Target, a thioredoxin domain-containing protein from Chlorobiales: MLKIGDVAPEFELDSTDGTKVKLSDFRGKKNVLLSFYPLDFTPVCTAQNCSYSQDLSGFEQYDTVVLPISADSKFAHAAFREKYAMTHHLLSDLHRSAIKSYDVLFEPLNVSKRAYFLIGKDGLLKWMHIENELKDSRTNEELLNAVKSHVN

Starting design, a 74-residue minibinder: GDDDDDDDDIELLEKLEKKVVIIQYERSEKIIEKLEDIEDEDEKYFYILIIMKLANVIVDELELLIEEIEKNNQ

Structure prediction before any mutation:
Amino acid sequence: MLKIGDVAPEFELDSTDGTKVKLSDFRGKKNVLLSFYPLDFTPVCTAQNCSYSQDLSGFEQYDTVVLPISADSKFAHAAFREKYAMTHHLLSDLHRSAIKSYDVLFEPLNVSKRAYFLIGKDGLLKWMHIENELKDSRTNEELLNAVKSHVN
Amino acid sequence: GDDDDDDDDIELLEKLEKKVVIIQYERSEKIIEKLEDIEDEDEKYFYILIIMKLANVIVDELELLIEEIEKNNQ
Repeated sequence: MLKIGDVAPEFELDSTDGTKVKLSDFRGKKNVLLSFYPLDFTPVCTAQNCSYSQDLSGFEQYDTVVLPISADSKFAHAAFREKYAMTHHLLSDLHRSAIKSYDVLFEPLNVSKRAYFLIGKDGLLKWMHIENELKDSRTNEELLNAVKSHVN
Repeated sequence: GDDDDDDDDIELLEKLEKKVVIIQYERSEKIIEKLEDIEDEDEKYFYILIIMKLANVIVDELELLIEEIEKNNQ
């Protein structure tokens, strides 16, 4: 569906910081790594999101913001973020609008697949990966290498 | 209708939703603890996903109800 060089689909989603976040907010300012994941509080999703909090400076080195997204409500996200003392914010795609436009819906459970989309400051898709299984994930090192290779 | 009554309903539903999130999270943790003796990590992970998805259904429905009330008040 999406391919490298496409204009990345726009979204407007509730964030745990109390604002609505649009992809276009970052145009001309930051690269964006979208990190779609299935569900709050599950082991792989917890480990992945905690690792982002531990390594945000690595992504900032490449002028890149990490935006984790799931279909959980903003209240579930707030509880998840608080329980694990995360230092970054989570985006709520309750209606699956971004999940569908990025073609990462896992239909049997109506949740997102685990997937990553790297979007440049120009709004174009630079790199992407969709995991074959919901339990599979990439390490921060693998993600940082992808960022380094595709955003200068 | 009286707009104050609709605003009171939305506030009550949001208050309920915050309570439901906490209850469902705590309940889900207790259920997941009972899965600790499952050795197959793939099977255990799949059950945890189902349990957490089920726990969120009520929260999802409450948010959709709030949005429908807000839409009808436009």

The site combines exposed hydrophobic target residues, including Phe41, Phe75, Leu94 and Leu109, with polar ones such as Asp72, Ser73, His95 and Arg96. The binder's first helix lies against Phe75 and Phe41, while its second runs from the target's Lys135 past Asp72 to His95.

All structures and affinity changes here come from computation, with no laboratory measurement. Each step mutates the working design, the best binder so far, and is compared with it.

## Step 1: D60S

Binder Asp60, in the second helix, rests against target Leu94. Serine here is expected to enhance affinity greatly, and D60S enters the working design.

Ser60 only grazes the target's Ala71, Ser73 and Leu94, but binder Glu63 gains hydrogen bonds to Ser73 and the Lys74 backbone. A smaller, uncharged residue probably lets the helix settle closer.

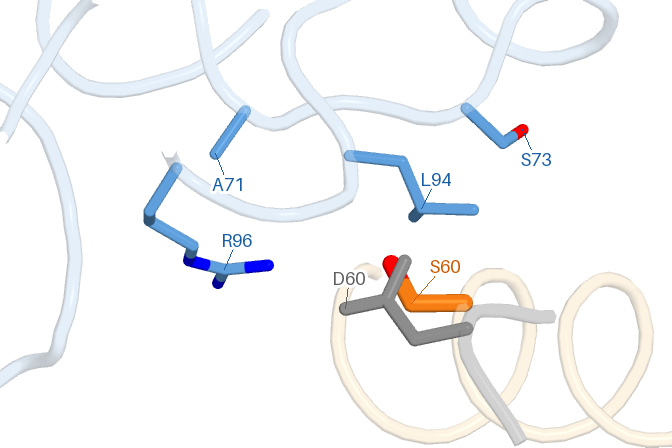
D60S near target Ala71, Ser73, Leu94 and Arg96, with the old side chain gray, the new one orange and target residues blue. Each close-up shows one of several predicted models, with close polar atoms joined by dashes; the text follows the consensus of the predictions, so the two can differ.

## Step 2: E26P

Glu26, in the binder's first helix, has no lasting contact with the target. A large reduction in affinity is expected with proline, so Glu26 stays.

No reliable bound arrangement emerges. Proline lacks the backbone NH that a helix uses for hydrogen bonding, and may distort the stretch next to binder Tyr25.

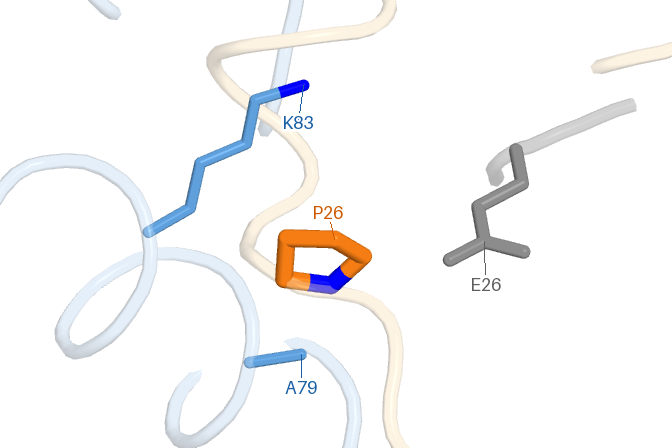
E26P overlaid on the working design's pose, with target Ala79 and Lys83.

## Step 3: L64W

Binder Leu64, in the second helix, packs against target Leu94. Tryptophan is expected to reduce affinity sharply and is discarded.

The variant cannot be placed on the target with confidence. Its rigid double ring may be too bulky for this spot.

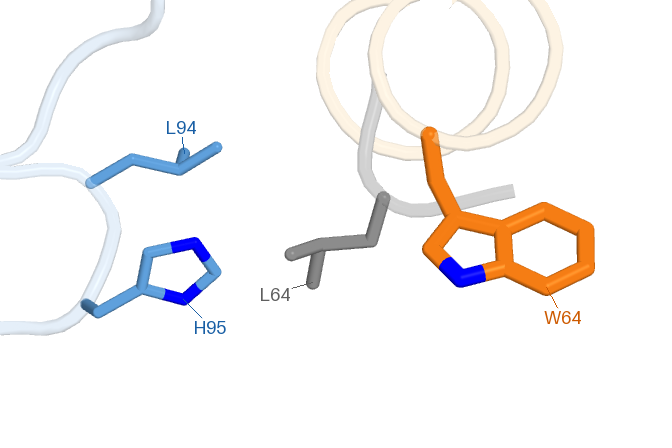
L64W beside target Leu94 and His95.

## Step 4: L64K

The same binder leucine, lying against target Leu94, now becomes lysine. Expected affinity is essentially unchanged, and the working design keeps Leu64.

Lys64 packs against the target's Leu94 and His95, but brings its positive charge near Arg96. Its flexible carbon chain can apparently stand in for leucine where tryptophan cannot.

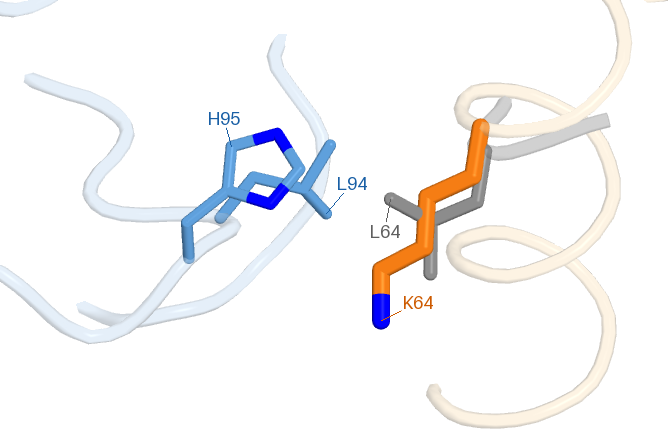
L64K beside target Leu94 and His95.

## Step 5: K53E

Binder Lys53 packs against target Leu109 and Val111, hydrogen-bonds to the Leu109 backbone, and sits near the like-charged Arg96. Reversing its charge is expected to reduce affinity greatly, so the lysine remains.

The binding mode becomes uncertain. Glutamate might seem a better neighbor for arginine, but it is shorter and cannot donate a hydrogen bond to a backbone carbonyl. Lysine's contacts seem to outweigh the repulsion.

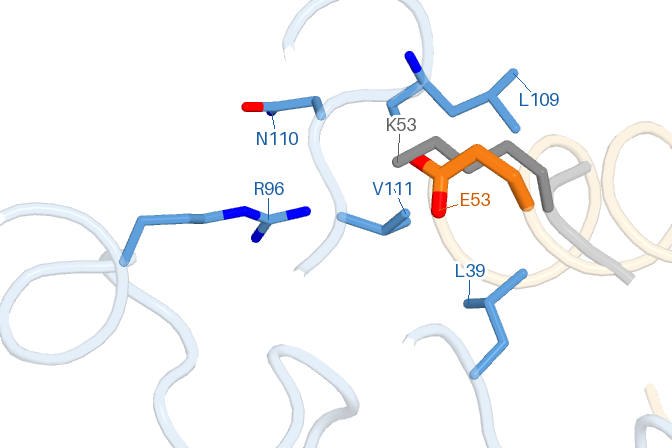
K53E among target Leu39, Arg96, Leu109, Asn110 and Val111.

## Step 6: E67M

Late in the second helix, binder Glu67 hydrogen-bonds to target His95. With methionine, expected affinity falls steeply, and the mutation is dropped.

No dependable complex is predicted. Methionine has similar reach but is a poor hydrogen-bond partner, suggesting that the polar link to His95 matters.

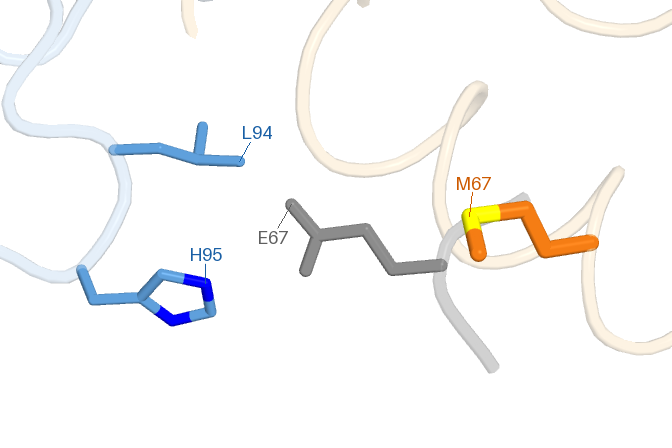
E67M overlaid on the working design's pose, with target Leu94 and His95.

## Step 7: E14D/S60D

Binder Glu14 lies against target Phe75, while binder Ser60 brushes Ala71, Ser73 and Leu94. Together, the two aspartates are expected to reduce affinity severely, and neither is kept.

This variant has no convincing placement. Restoring Asp60 undoes the gain of step 1 and plausibly contributes, but the effect of shortening Glu14 cannot be separated out.

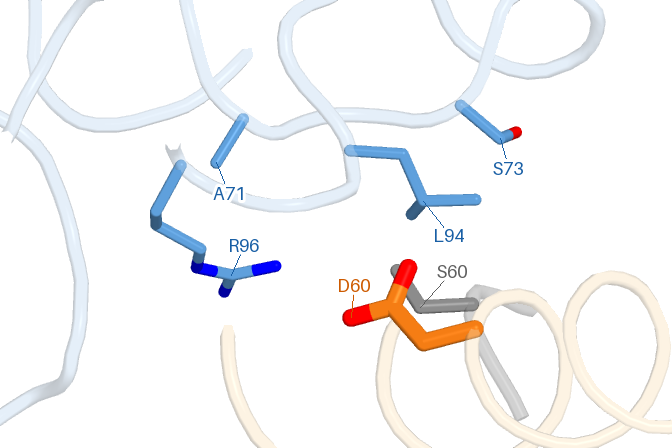
S60D near target Ala71, Ser73, Leu94 and Arg96.

## Step 8: N56S

Midway along the second helix, binder Asn56 touches target Leu39 and hydrogen-bonds to Asp72. Serine is expected to enhance affinity, and N56S joins D60S in the working design.

Ser56 keeps the bond to Asp72, while binder Lys53 shifts its packing from target Leu109 to Leu39. The hydroxyl appears to do the amide's job in less space.

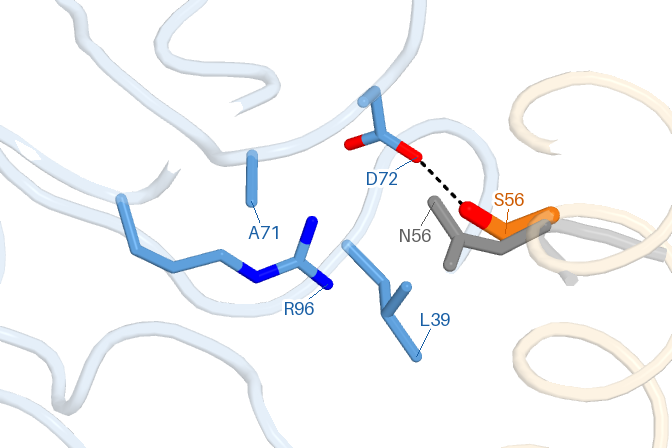
N56S with target Leu39, Ala71, Asp72 and Arg96.

## Step 9: S60T

Binder Ser60 now skims the target's Ala71, Asp72, Ser73 and Leu94. Threonine brings a large expected reduction in affinity, so serine is retained.

The binder's placement becomes unreliable, although threonine adds only a methyl group. Since aspartate also fares worse than serine, space here is probably very tight.

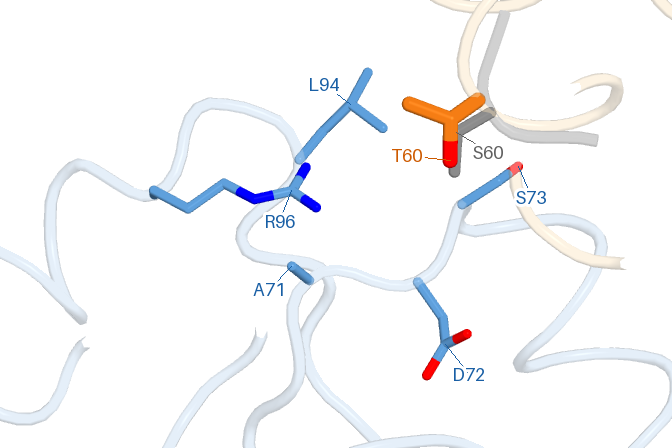
S60T near target Ala71, Asp72, Ser73, Leu94 and Arg96.

## Step 10: I32Y

Ile32, in the binder's first helix, makes no consistent target contact. Tyrosine is expected to reduce affinity substantially and is not adopted.

Tyr32 does hydrogen-bond to the backbone of target Phe41. Elsewhere, binder Tyr25 trades target Ala76 for Lys83, binder Lys53 loses Leu39, and contacts form with target Val44 and Lys135. The large ring may shift the binder into a poorer overall fit.

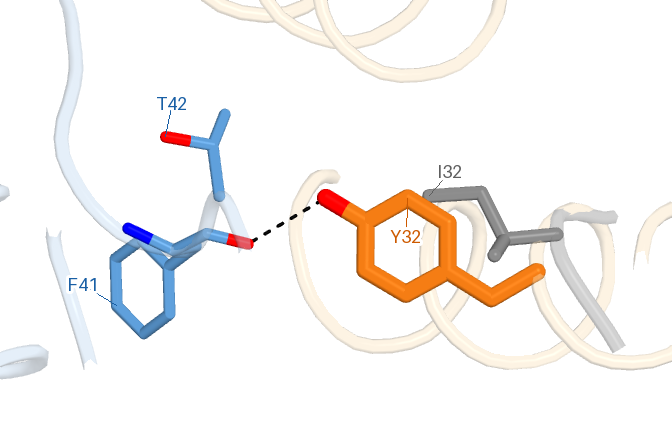
I32Y beside target Phe41 and Thr42.

## Step 11: I22K

Binder Ile22, also in the first helix, sits clear of the target. Lysine leaves expected affinity about the same, and Ile22 stays.

Lys22 likewise finds no partner, which probably explains the tolerance. Binder Leu49 loses touch with target Leu39 at no evident cost.

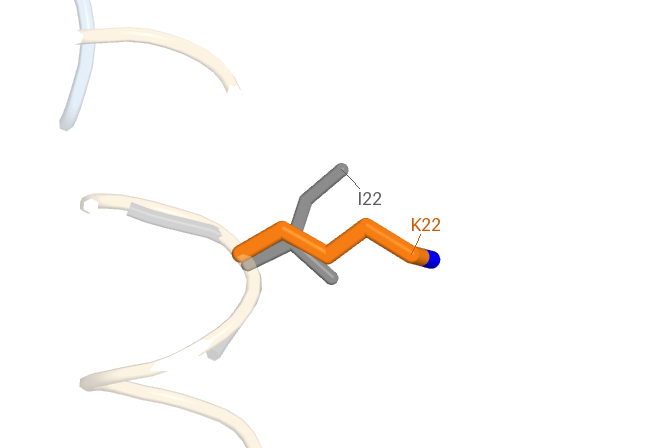
I22K, with no target residue close enough to draw.

## Step 12: E26P

Proline again replaces binder Glu26, which still lacks a regular target contact, this time with Ser56 present. The mutation is expected to reduce affinity and is set aside.

Pro26 does not engage the target. Binder Leu49 and Lys53 both lose target Leu39, while binder Asp42 and Tyr45 gain contacts around Lys135. A distorted first helix could be tilting the second.

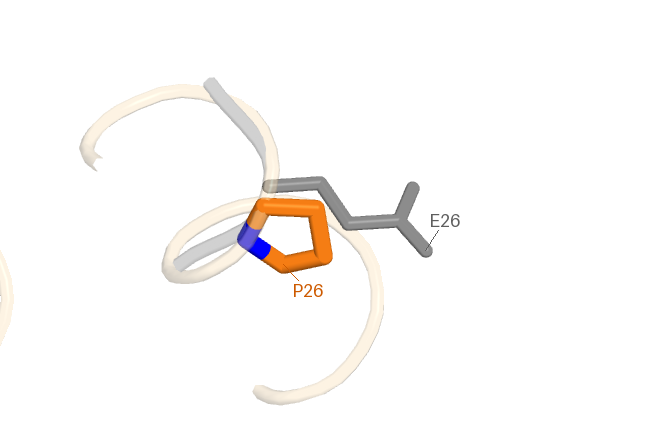
E26P, with no target residue within drawing range.

## Step 13: E63N

Binder Glu63 packs against the target's Ser73, Lys74, Phe75 and Leu94, hydrogen-bonding to Ser73 and the Lys74 backbone despite the like charge of nearby Asp14. Affinity is expected to drop with asparagine, so Glu63 is kept.

Asn63 preserves the backbone bond but loses the bond to Ser73 and the packing on Lys74. Binder Lys18 and Val21 also lose contact with target Phe75 and Ala76, respectively. Glutamate's reach seems worth more than relief from repulsion.

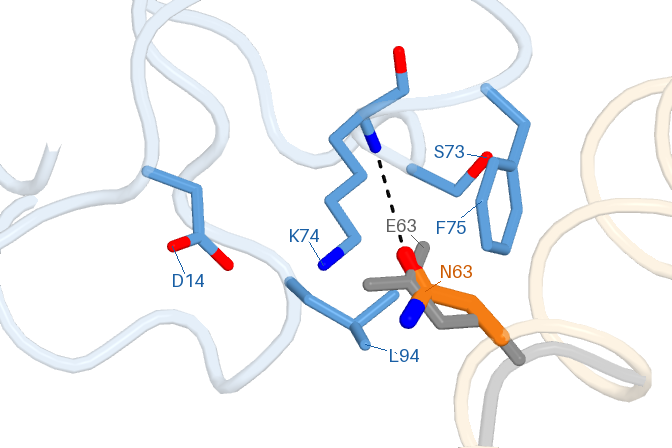
E63N among target Asp14, Ser73, Lys74, Phe75 and Leu94.

## Step 14: E17T/V21A

In the first helix, binder Glu17 and Val21 both touch target Phe75, and Val21 also meets Ala76. The pair of mutations is expected to enhance affinity, and both pass into the working design.

Thr17 and Ala21 still contact Phe75, now joined by Val59 and Ile66 from the binder's second helix. Smaller side chains may let the ring sink between the helices, though neither mutation can be credited alone.

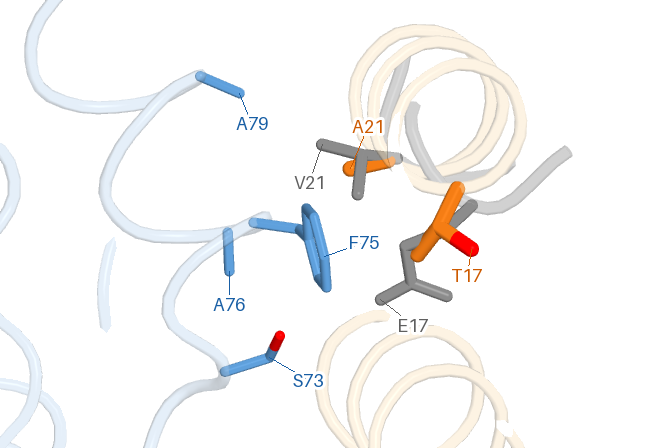
E17T/V21A near target Ser73, Phe75, Ala76 and Ala79.

## Step 15: Y25L

Binder Tyr25 packs against target Phe41 and Ala76. A steep loss of affinity is expected from leucine, and the tyrosine stays.

The complex is no longer confidently modelled. Leucine is hydrophobic too, but probably lacks the reach and flat aromatic face needed against Phe41.

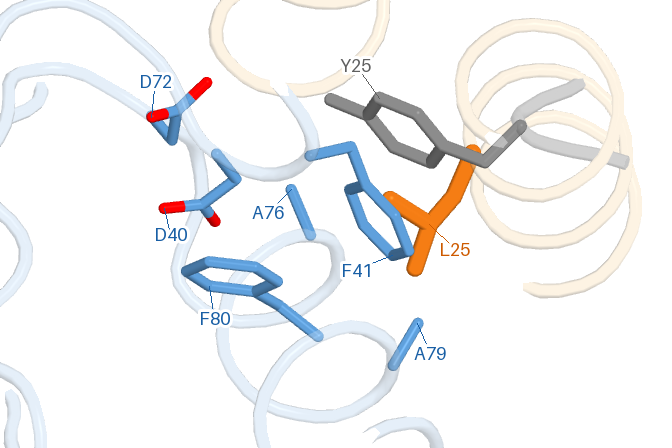
Y25L overlaid on the working design's pose, with target Asp40, Phe41, Asp72, Ala76, Ala79 and Phe80.

## Step 16: E26P

Binder Glu26, still without a target partner, becomes proline in the design carrying Thr17 and Ala21. Expected affinity is reduced, and the working design stands.

Pro26 remains away from the target, and binder Val59 gains a contact with target Ser73. These contacts do not explain the loss, so helix strain remains the likely cause.

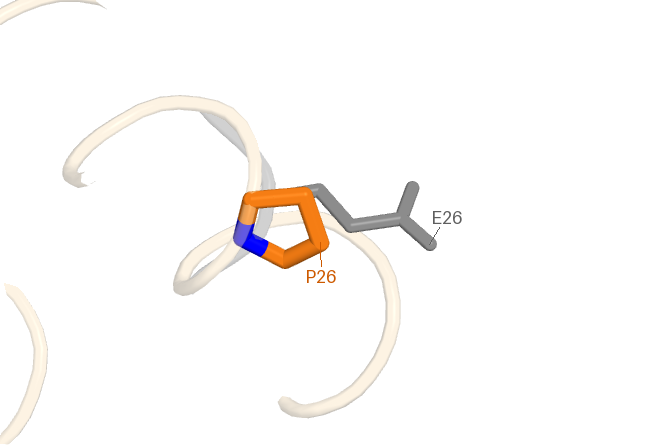
E26P, with no target residue near enough to show.

## Step 17: E26P/I32Y

Neither binder Glu26 nor Ile32 touches the target consistently. Changing both is expected to reduce affinity, and the pair is rejected.

Tyr32 hydrogen-bonds to the target's Phe41 backbone and packs against Pro43, while binder Leu49 reaches target Leu134. The outcome resembles that of proline alone, so the added contacts bring no evident rescue.

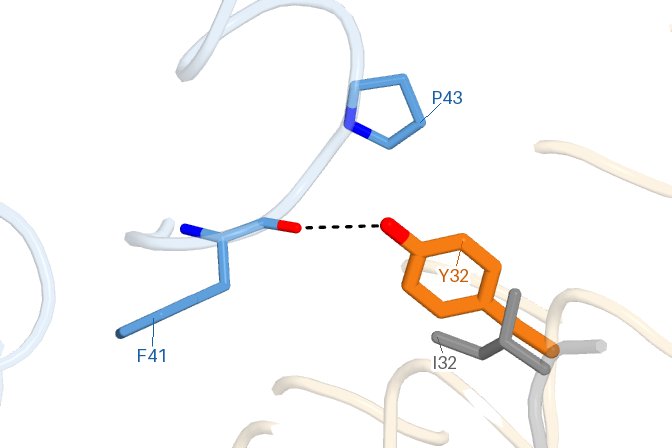
I32Y beside target Phe41 and Pro43.

## Step 18: I69L

Ile69, near the end of the binder's second helix, lies outside the interface. Leucine makes no appreciable difference to expected affinity and is not carried forward.

Leu69 also stays clear of the target, as might be expected for so conservative a swap. Binder Asp42 and Tyr45 pick up contacts with target Lys135 and Pro43, without apparent benefit.

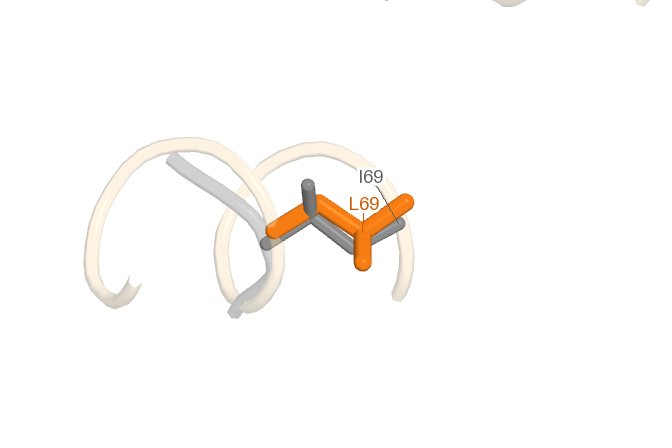
I69L, with no target residue close enough to draw.

## The resulting design

The best design overall carries E17T/V21A/N56S/D60S. Its interface is confidently modelled, and its expected affinity is far above that of the start.

Final sequence: GDDDDDDDDIELLEKLTKKVAIIQYERSEKIIEKLEDIEDEDEKYFYILIIMKLASVIVSELELLIEEIEKNNQ

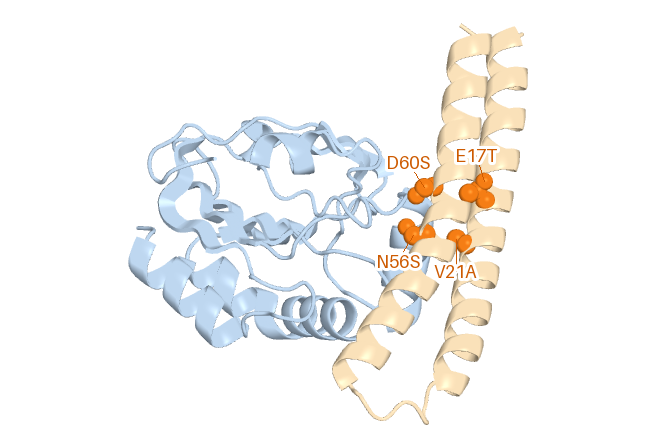
The whole final complex, with the target pale blue, the binder pale orange and side chains that differ from the start as orange spheres.

The predictions favor a close fit around the target's Ala71 to Phe75 stretch. That means serine at binder position 60, a small hydrogen-bond donor at 56 for target Asp72, and the compact Thr17 and Ala21 pair, which helps both helices enclose target Phe75.

Other binder positions appear to need longer side chains: an aromatic at 25 against target Phe41, lysine at 53 for the Leu109 backbone, glutamate at 63 for Ser73 and Lys74, and a hydrogen-bond acceptor at 67 for His95. Position 64 takes leucine or lysine against target Leu94. Binder Ile48, Leu49 and Met52 cover the target's Leu39 to Pro43 region, and binder Glu14 and Glu29 form salt bridges with target Lys74 and Lys83, though none of these is tested alone.

The predictions disfavor anything bulkier than serine at binder position 60, tryptophan at 64, tyrosine at 32 and proline at 26. They also argue against giving up the hydrogen bonds of binder Lys53 or Glu63 merely to remove a nearby like charge.